# Designing a minibinder against an archease domain from Sphingomonas metalli

The target is an archease domain-containing protein from *Sphingomonas metalli*, and the sequence used here may be one domain of it. Archeases are best known as partners of the RNA ligase RtcB.

Target sequence: MAAVETCEQSRSMRQFLVRLDCGEIAATADHLERDLSAACSSAMRAIFAVLSDGPKEEFGKTIVTATVYDRHKSEARRVSVTVEISDH

The site combines a helix and a strand. The target's helix offers Ser37, Cys40, Ser41, Met44, Arg45, Phe48, Leu51 and Ser52, a face that turns from small and polar to greasy. Beside it, the target's strand from Arg77 to Asp87 exposes backbone for pairing, with Val79, Val81, Val83 and Ile85 among its side chains. Phe59 and His88 sit in loops at the margin.

The binder is a 90-residue minibinder.

Starting design: MILTVYKRGKSIPFLPPDDLEEIIELIIDFLKNIIKKLLKAGRRQIMKIVVKDDDSNEFYFWVGILKDDNEFEITPYDDKNNLFAQIKIE

In this design, binder helix 1 lies against the target's helix, with Phe30 packed on Phe48, Leu51, Ser52 and Val83. Binder strand 2 pairs with the target's strand through backbone hydrogen bonds: Ile46 with Ser86, Lys48 with Glu84, Val50 with Thr82 and Lys52 with Ser80. A loop from Phe14 to Asp19 touches the start of the target's helix, and Asp53 and Asp55 form salt bridges with Arg77.

Both the structures and the binding outcomes below are computed from models of the complex; none is a laboratory measurement.

## Valine 50 to threonine

This edit sits in the middle of binder strand 2. Predicted binding is greatly improved, and the variant becomes the running best. Thr50 keeps the backbone hydrogen bond to the target's Thr82 that Val50 makes, so the direct contact hardly changes. The differences lie elsewhere: Pro17 now packs on Ser41 and Met44 and Leu26 reaches Met44, while Phe14, Leu15 and Pro16 each give up a contact. Threonine is more polar than valine and still suits a strand, but the contacts alone don't explain so large a gain.

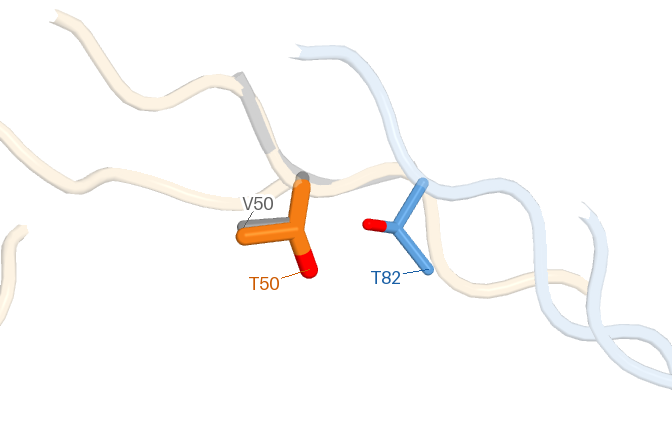
Close-up of valine 50 to threonine, with the old side chain in gray, the new one in orange and the target's Thr82 in blue. In every panel, a dashed line is a polar contact in that particular model; some don't hold up in repeat predictions, and the text doesn't count them.

## Phenylalanine 30 to tyrosine, leucine 38 to methionine, arginine 44 to leucine

Two of these edits are in helix 1 and the third is in the loop before strand 2. Together they come out far behind the running best in the prediction. Before the edits, Phe30 fills a greasy patch made by the target's Phe48, Leu51, Ser52 and Val83, Leu38 lightly meets Ile85, and Arg44 pairs backbone to backbone with His88. Afterwards the model no longer settles on a trustworthy placement, so there are no new contacts to compare. The added hydroxyl of tyrosine may sit poorly in that patch, though this set can't separate the three edits.

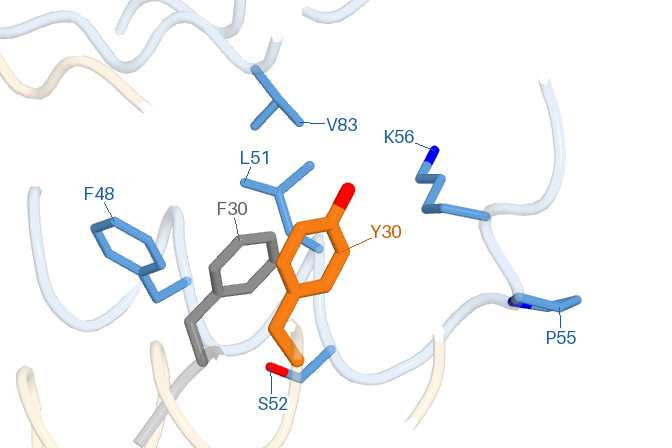
Close-up of phenylalanine 30 to tyrosine, with the target's Phe48, Leu51, Ser52, Pro55, Lys56 and Val83.

## Phenylalanine 30 to tyrosine, isoleucine 46 to aspartate, lysine 52 to valine

Here the helix edit is joined by two in strand 2. The variant is predicted to impair binding severely, and the running best stays in place. In that design, Phe30 holds its greasy patch, Ile46 pairs with the backbone of Ser86 and packs on His88, and Lys52 pairs with the backbone of Ser80. Once again the variant yields no reliable placement on the target. The tyrosine's extra polarity is a possible cause, but the strand edits could contribute too.

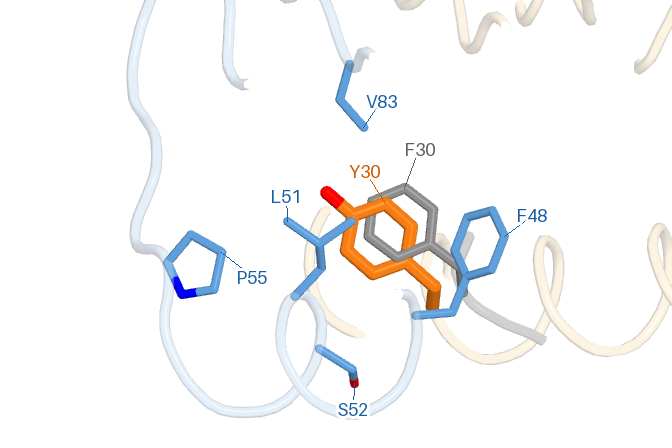
Close-up of phenylalanine 30 to tyrosine, with the target's Phe48, Leu51, Ser52, Pro55 and Val83.

## Arginine 44 to alanine

Arg44 sits in the loop leading into strand 2, at the margin of the site. Predicted binding is essentially unchanged by this edit, which is not carried forward. Arg44 has a backbone hydrogen bond with the target's His88; Ala44 lacks it and only grazes Ser86 and Asp87. The likely inference is that this marginal contact adds little, and that neither the length nor the charge of arginine is essential here.

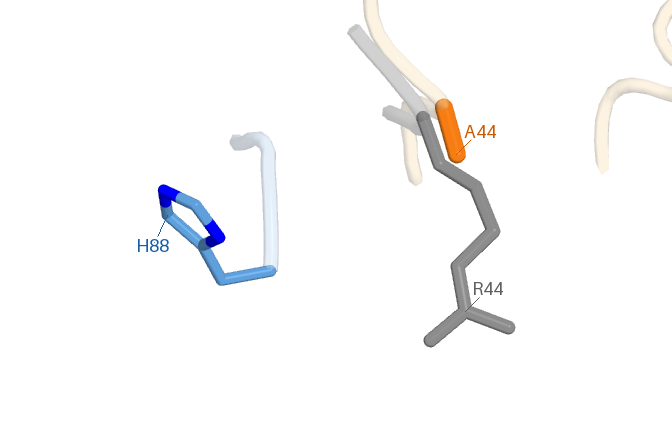
Close-up of arginine 44 to alanine, with the target's His88.

## Arginine 44 to lysine, valine 51 to threonine, aspartate 53 to glutamate

These edits span the loop and the far end of strand 2. The variant falls far behind in the prediction, so the running best is kept. On paper the edited positions do well: Glu53 keeps the salt bridge with the target's Arg77 and adds packing on Arg77 and Val79, while Thr51 packs on Met44 and Val81, which Val51 only brushes. Lys44 loses the backbone pairing with His88. Pro17 also lets go of Ser41 and Met44. Perhaps the longer acid disturbs its surroundings, but the contacts don't account for the size of the drop.

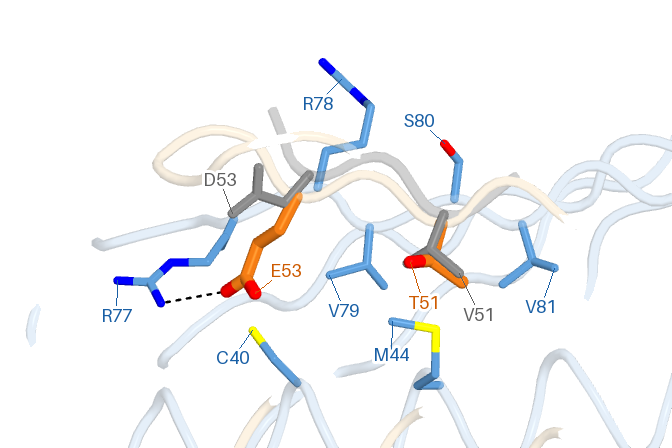
Close-up of aspartate 53 to glutamate and valine 51 to threonine, with the target's Cys40, Met44, Arg77, Arg78, Val79, Ser80 and Val81.

## Arginine 44 to leucine

This edit tests a greasy side chain in the same loop position. Predicted affinity is about the same as for the running best, which remains the base. The backbone pairing with the target's His88 is gone, and Leu44 makes only slight contact with that residue. As with alanine, the result suggests a tolerant position at which neither charge nor greasy bulk matters much.

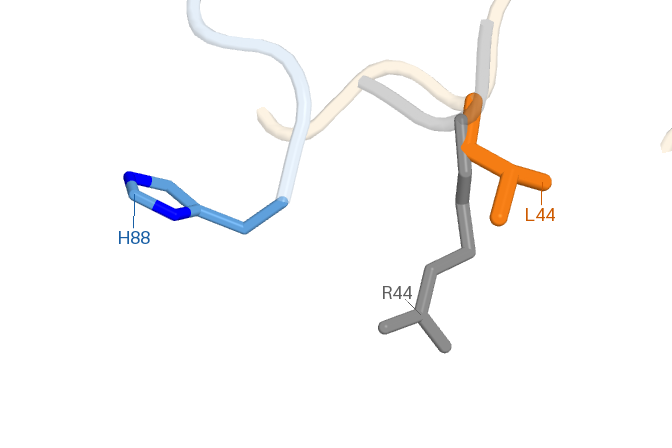
Close-up of arginine 44 to leucine, with the target's His88.

## Glutamine 45 to valine, lysine 48 to threonine, aspartate 53 to tryptophan

All three edits fall in strand 2. Predicted affinity decreases sharply, and none of them is carried forward. Val45 still packs on the target's Ile85 but loses the side-chain hydrogen bond that Gln45 makes to the backbone of Glu58. Thr48 keeps the backbone pairing with Glu84. Trp53 gives up the salt bridge with Arg77 and spreads over Cys40, Ser41, Met44 and Val79, while Pro17 leaves Ser41 and Met44 and Ile49 leaves Val83. One reading is that the bulky, uncharged tryptophan displaces neighbors and wastes the charge match with Arg77, although the edits are not separated.

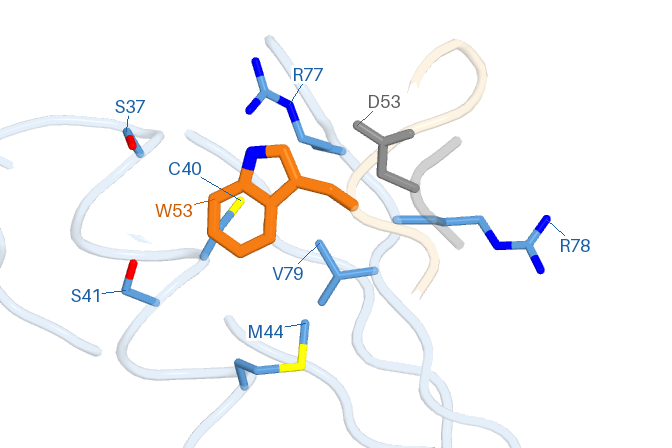
Close-up of aspartate 53 to tryptophan, with the target's Ser37, Cys40, Ser41, Met44, Arg77, Arg78 and Val79.

## Isoleucine 46 to aspartate

Residue 46 opens the pairing between binder strand 2 and the target's strand. On its own, this edit leaves predicted binding unchanged, and the running best still has isoleucine here. Asp46 keeps both the backbone hydrogen bond with the target's Ser86 and the packing on His88, and it adds a hydrogen bond to His88. The polar acid probably suits the histidine about as well as the greasy side chain does.

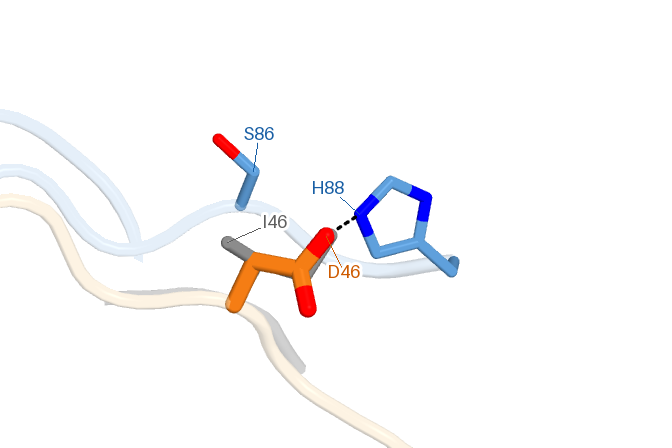
Close-up of isoleucine 46 to aspartate, with the target's Ser86 and His88.

## Lysine 37 to arginine, isoleucine 46 to aspartate, glycine 64 to aspartate

The strand edit returns, now with one edit in helix 1 and one in strand 3. The combination is predicted to improve binding, and all three edits are carried forward in a new running best. Arg37 makes a side-chain hydrogen bond to the backbone of the target's Ser52, where Lys37 only skims Ser52 and Pro55. Asp46 makes the same contacts as when tried alone, and Leu38 now packs on Phe59. Residue 64 has no lasting contact with the target before or after. Since Asp46 alone changes nothing, arginine's new hydrogen bond is a plausible contributor, but it is not isolated from glycine 64 to aspartate.

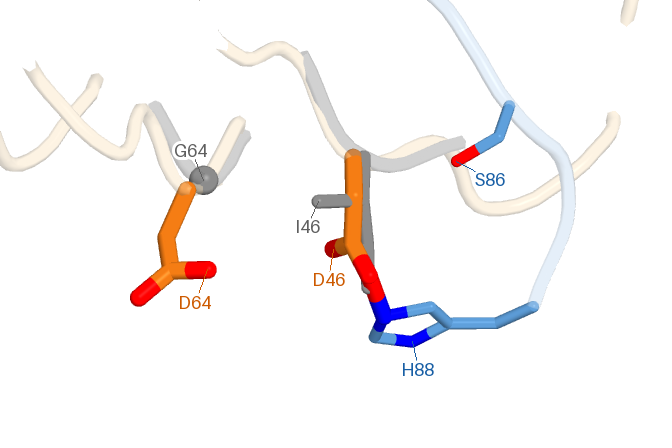
Close-up of isoleucine 46 to aspartate and glycine 64 to aspartate, with the target's Ser86 and His88.

## Proline 16 to alanine, aspartate 18 to valine, proline 76 to valine

Two edits are in the loop before helix 1, and the third is in strand 4, away from the target. This variant is expected to reduce affinity greatly, so the running best stands. Pro16 packs on the target's Arg77; Ala16 instead makes a hydrogen bond to Arg77 through its own backbone. Val18 gains packing on Cys40, where Asp18 has no steady partner. Pro17 shifts from Ser41 to Ser37, and contacts from Leu38 to Phe59 and from Arg44 to His88 disappear. Losing a rigid proline may let the loop move, but the edits can't be told apart.

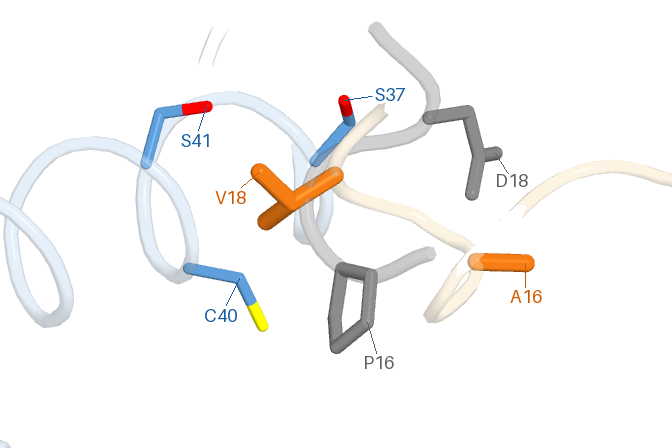
Close-up of proline 16 to alanine and aspartate 18 to valine, with the old binder laid onto the new pose and the target's Ser37, Cys40 and Ser41 drawn.

## Glutamate 22 to glutamine, arginine 44 to histidine, methionine 47 to threonine

These edits touch helix 1, the loop and strand 2. The variant comes out behind in the prediction, by a plain rather than a large margin. Glu22 has a hydrogen bond to the target's Ser41, whereas Gln22 merely skirts Ser41 and Arg45. His44 loses the pairing and packing with His88. Met47 packs on Val83 and Ile85, but the shorter Thr47 keeps only Ile85. Reduced greasy contact at 47 is one likely cost, and the lost charge at 22 another.

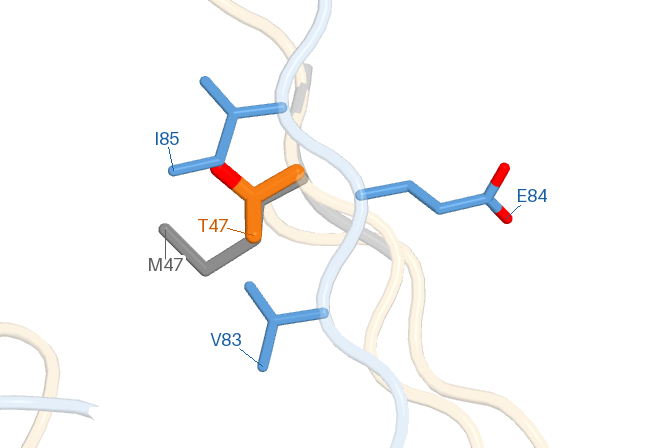
Close-up of methionine 47 to threonine, with the target's Val83, Glu84 and Ile85.

## Arginine 44 to histidine, methionine 47 to lysine, valine 51 to serine

The loop edit recurs here with two different strand edits. Predicted binding is heavily reduced, and the running best is retained. Met47 starts out packed on the target's Val83 and Ile85, Val51 lightly touches Met44, Val79, Ser80 and Val81, and Arg44 holds His88. The edited binder has no dependable modeled placement, so its contacts can't be read. A charged lysine facing valine and isoleucine is a reasonable suspect, without being proven the cause.

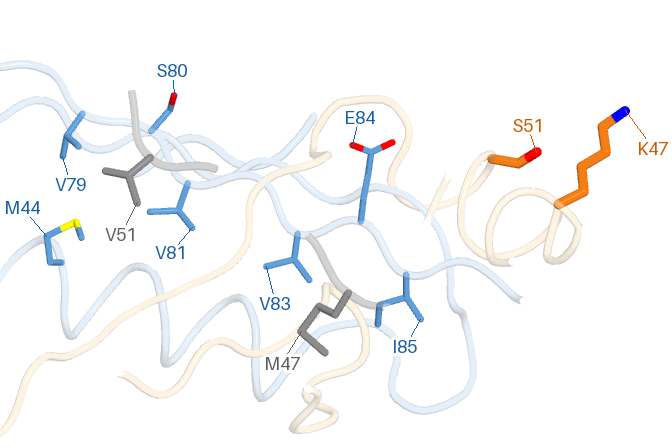
Close-up of methionine 47 to lysine and valine 51 to serine, with the variant laid onto the earlier design's pose and the target's Met44, Val79, Ser80, Val81, Val83, Glu84 and Ile85 drawn.

## Isoleucine 23 to valine, phenylalanine 30 to valine, aspartate 54 to leucine

Two helix 1 edits shorten greasy side chains, and a loop edit removes a charge. The set is predicted to impair binding by a wide margin. In the running best, Ile23 lightly meets the target's Met44, Phe30 covers Phe48, Leu51, Ser52 and Val83, and Asp54 pairs with the backbone of Arg78 and packs on it. No trustworthy pose replaces these contacts. Valine is probably too small to fill the patch under Phe30, though the other two edits may share the blame.

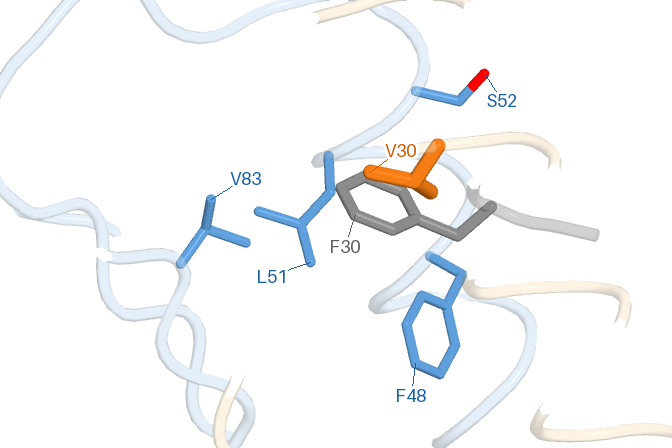
Close-up of phenylalanine 30 to valine, with the target's Phe48, Leu51, Ser52 and Val83.

## Leucine 15 to glutamine, methionine 47 to aspartate, lysine 52 to leucine

One edit is in the loop before helix 1 and two are in strand 2. Predicted affinity drops steeply, and the binder sits differently on the target. Leu15 has only a slight contact with Arg77, and Gln15 has none that lasts. Asp47 loses the packing on Val83 and Ile85 altogether. Residue 52 now pairs with the backbone of Thr82 instead of Ser80, a sign that the strands have changed partners. An acid suits the greasy spot at 47 poorly, which may help to unseat the strand.

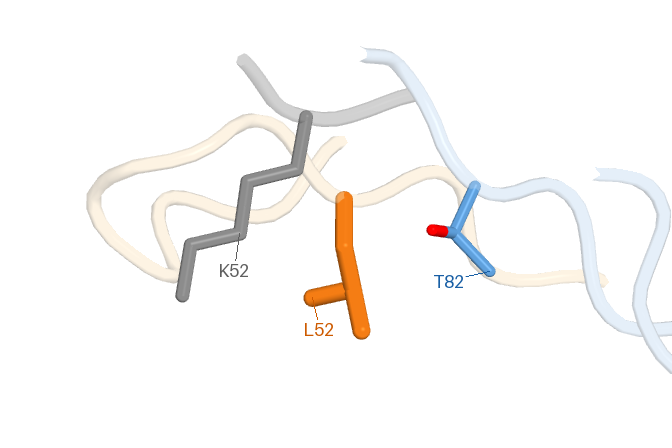
Close-up of lysine 52 to leucine, with the old binder laid onto the new pose and the target's Thr82 drawn.

## Phenylalanine 30 to tyrosine

This is the helix 1 edit seen earlier, now made alone. It is predicted to weaken binding greatly, and the pose changes with it. Tyr30 still packs on the target's Leu51, Ser52 and Val83 but no longer on Phe48. Because nothing else is edited, the loss belongs to this one substitution, which is also enough to account for much of the trouble in the two earlier sets containing it. The likely reason is that the tyrosine's hydroxyl is unwelcome in a greasy patch.

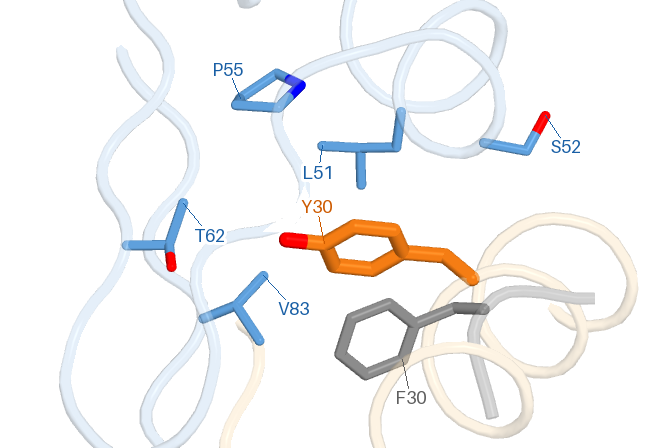
Close-up of phenylalanine 30 to tyrosine, with the old binder laid onto the new pose and the target's Leu51, Ser52, Pro55, Thr62 and Val83 drawn.

## Lysine 7 to tyrosine

Residue 7 lies in binder strand 1. Predicted binding is unchanged, and the edit is not carried forward. Neither Lys7 nor Tyr7 has a steady contact with the target. The only shift is that Gln45 takes over the packing on Phe59 from Leu38. A position this far from the interface would be expected to have little influence.

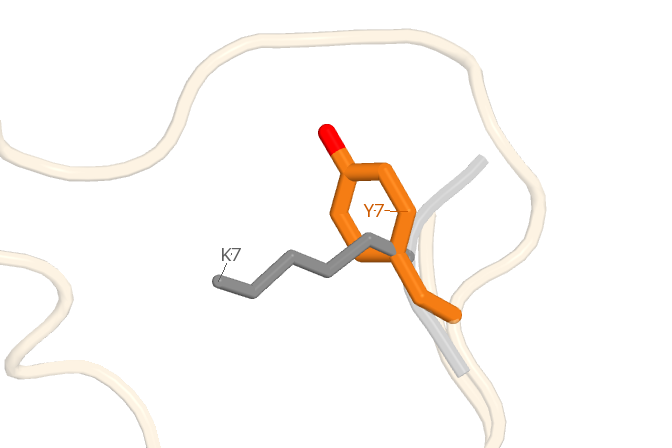
Close-up of lysine 7 to tyrosine, where no target residue is close enough to be drawn.

## The best design

The best design overall carries valine 50 to threonine, lysine 37 to arginine, isoleucine 46 to aspartate and glycine 64 to aspartate. Its predicted binding is far better than that of the starting design.

Final design: MILTVYKRGKSIPFLPPDDLEEIIELIIDFLKNIIKRLLKAGRRQDMKITVKDDDSNEFYFWVDILKDDNEFEITPYDDKNNLFAQIKIE

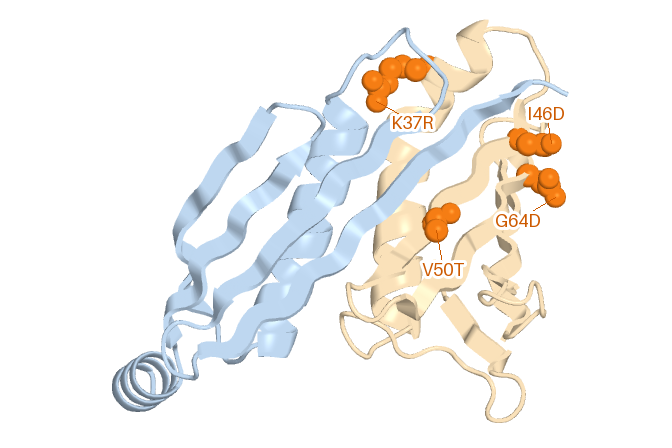
The whole final complex, with the target in pale blue, the binder in pale orange and the side chains that differ from the start as orange spheres.

## What this target wants from a binder

The predictions favor a binder that covers the greasy part of the target's helix while pairing with its exposed strand. Phe30 is the clearest anchor: it wants a large, wholly nonpolar aromatic ring. Tyrosine alone is costly, and valine appears only in a set that fares badly.

Along strand 2, backbone pairing at 46, 48, 50 and 52 ties the binder to Ser86, Glu84, Thr82 and Ser80. Threonine is favored at 50. Aspartate is acceptable at 46, beside His88. Position 47 appears to want a long, greasy side chain against Val83 and Ile85; threonine, lysine and aspartate all appear in losing sets, but never alone.

At the edges, arginine at 37 is promising for its reach to Ser52, and glutamate at 22 seems worth keeping near Ser41 and Arg45. Pro16 and Pro17 are best left alone until the loop edits are tested singly. The same caution applies to Asp53, where glutamate and tryptophan both appear in losing sets. Position 44 tolerates alanine or leucine, so it is a poor place to look for gains.

The main things to avoid are polar groups in the patch under Phe30 and, more tentatively, charge at 47 or bulk at 53.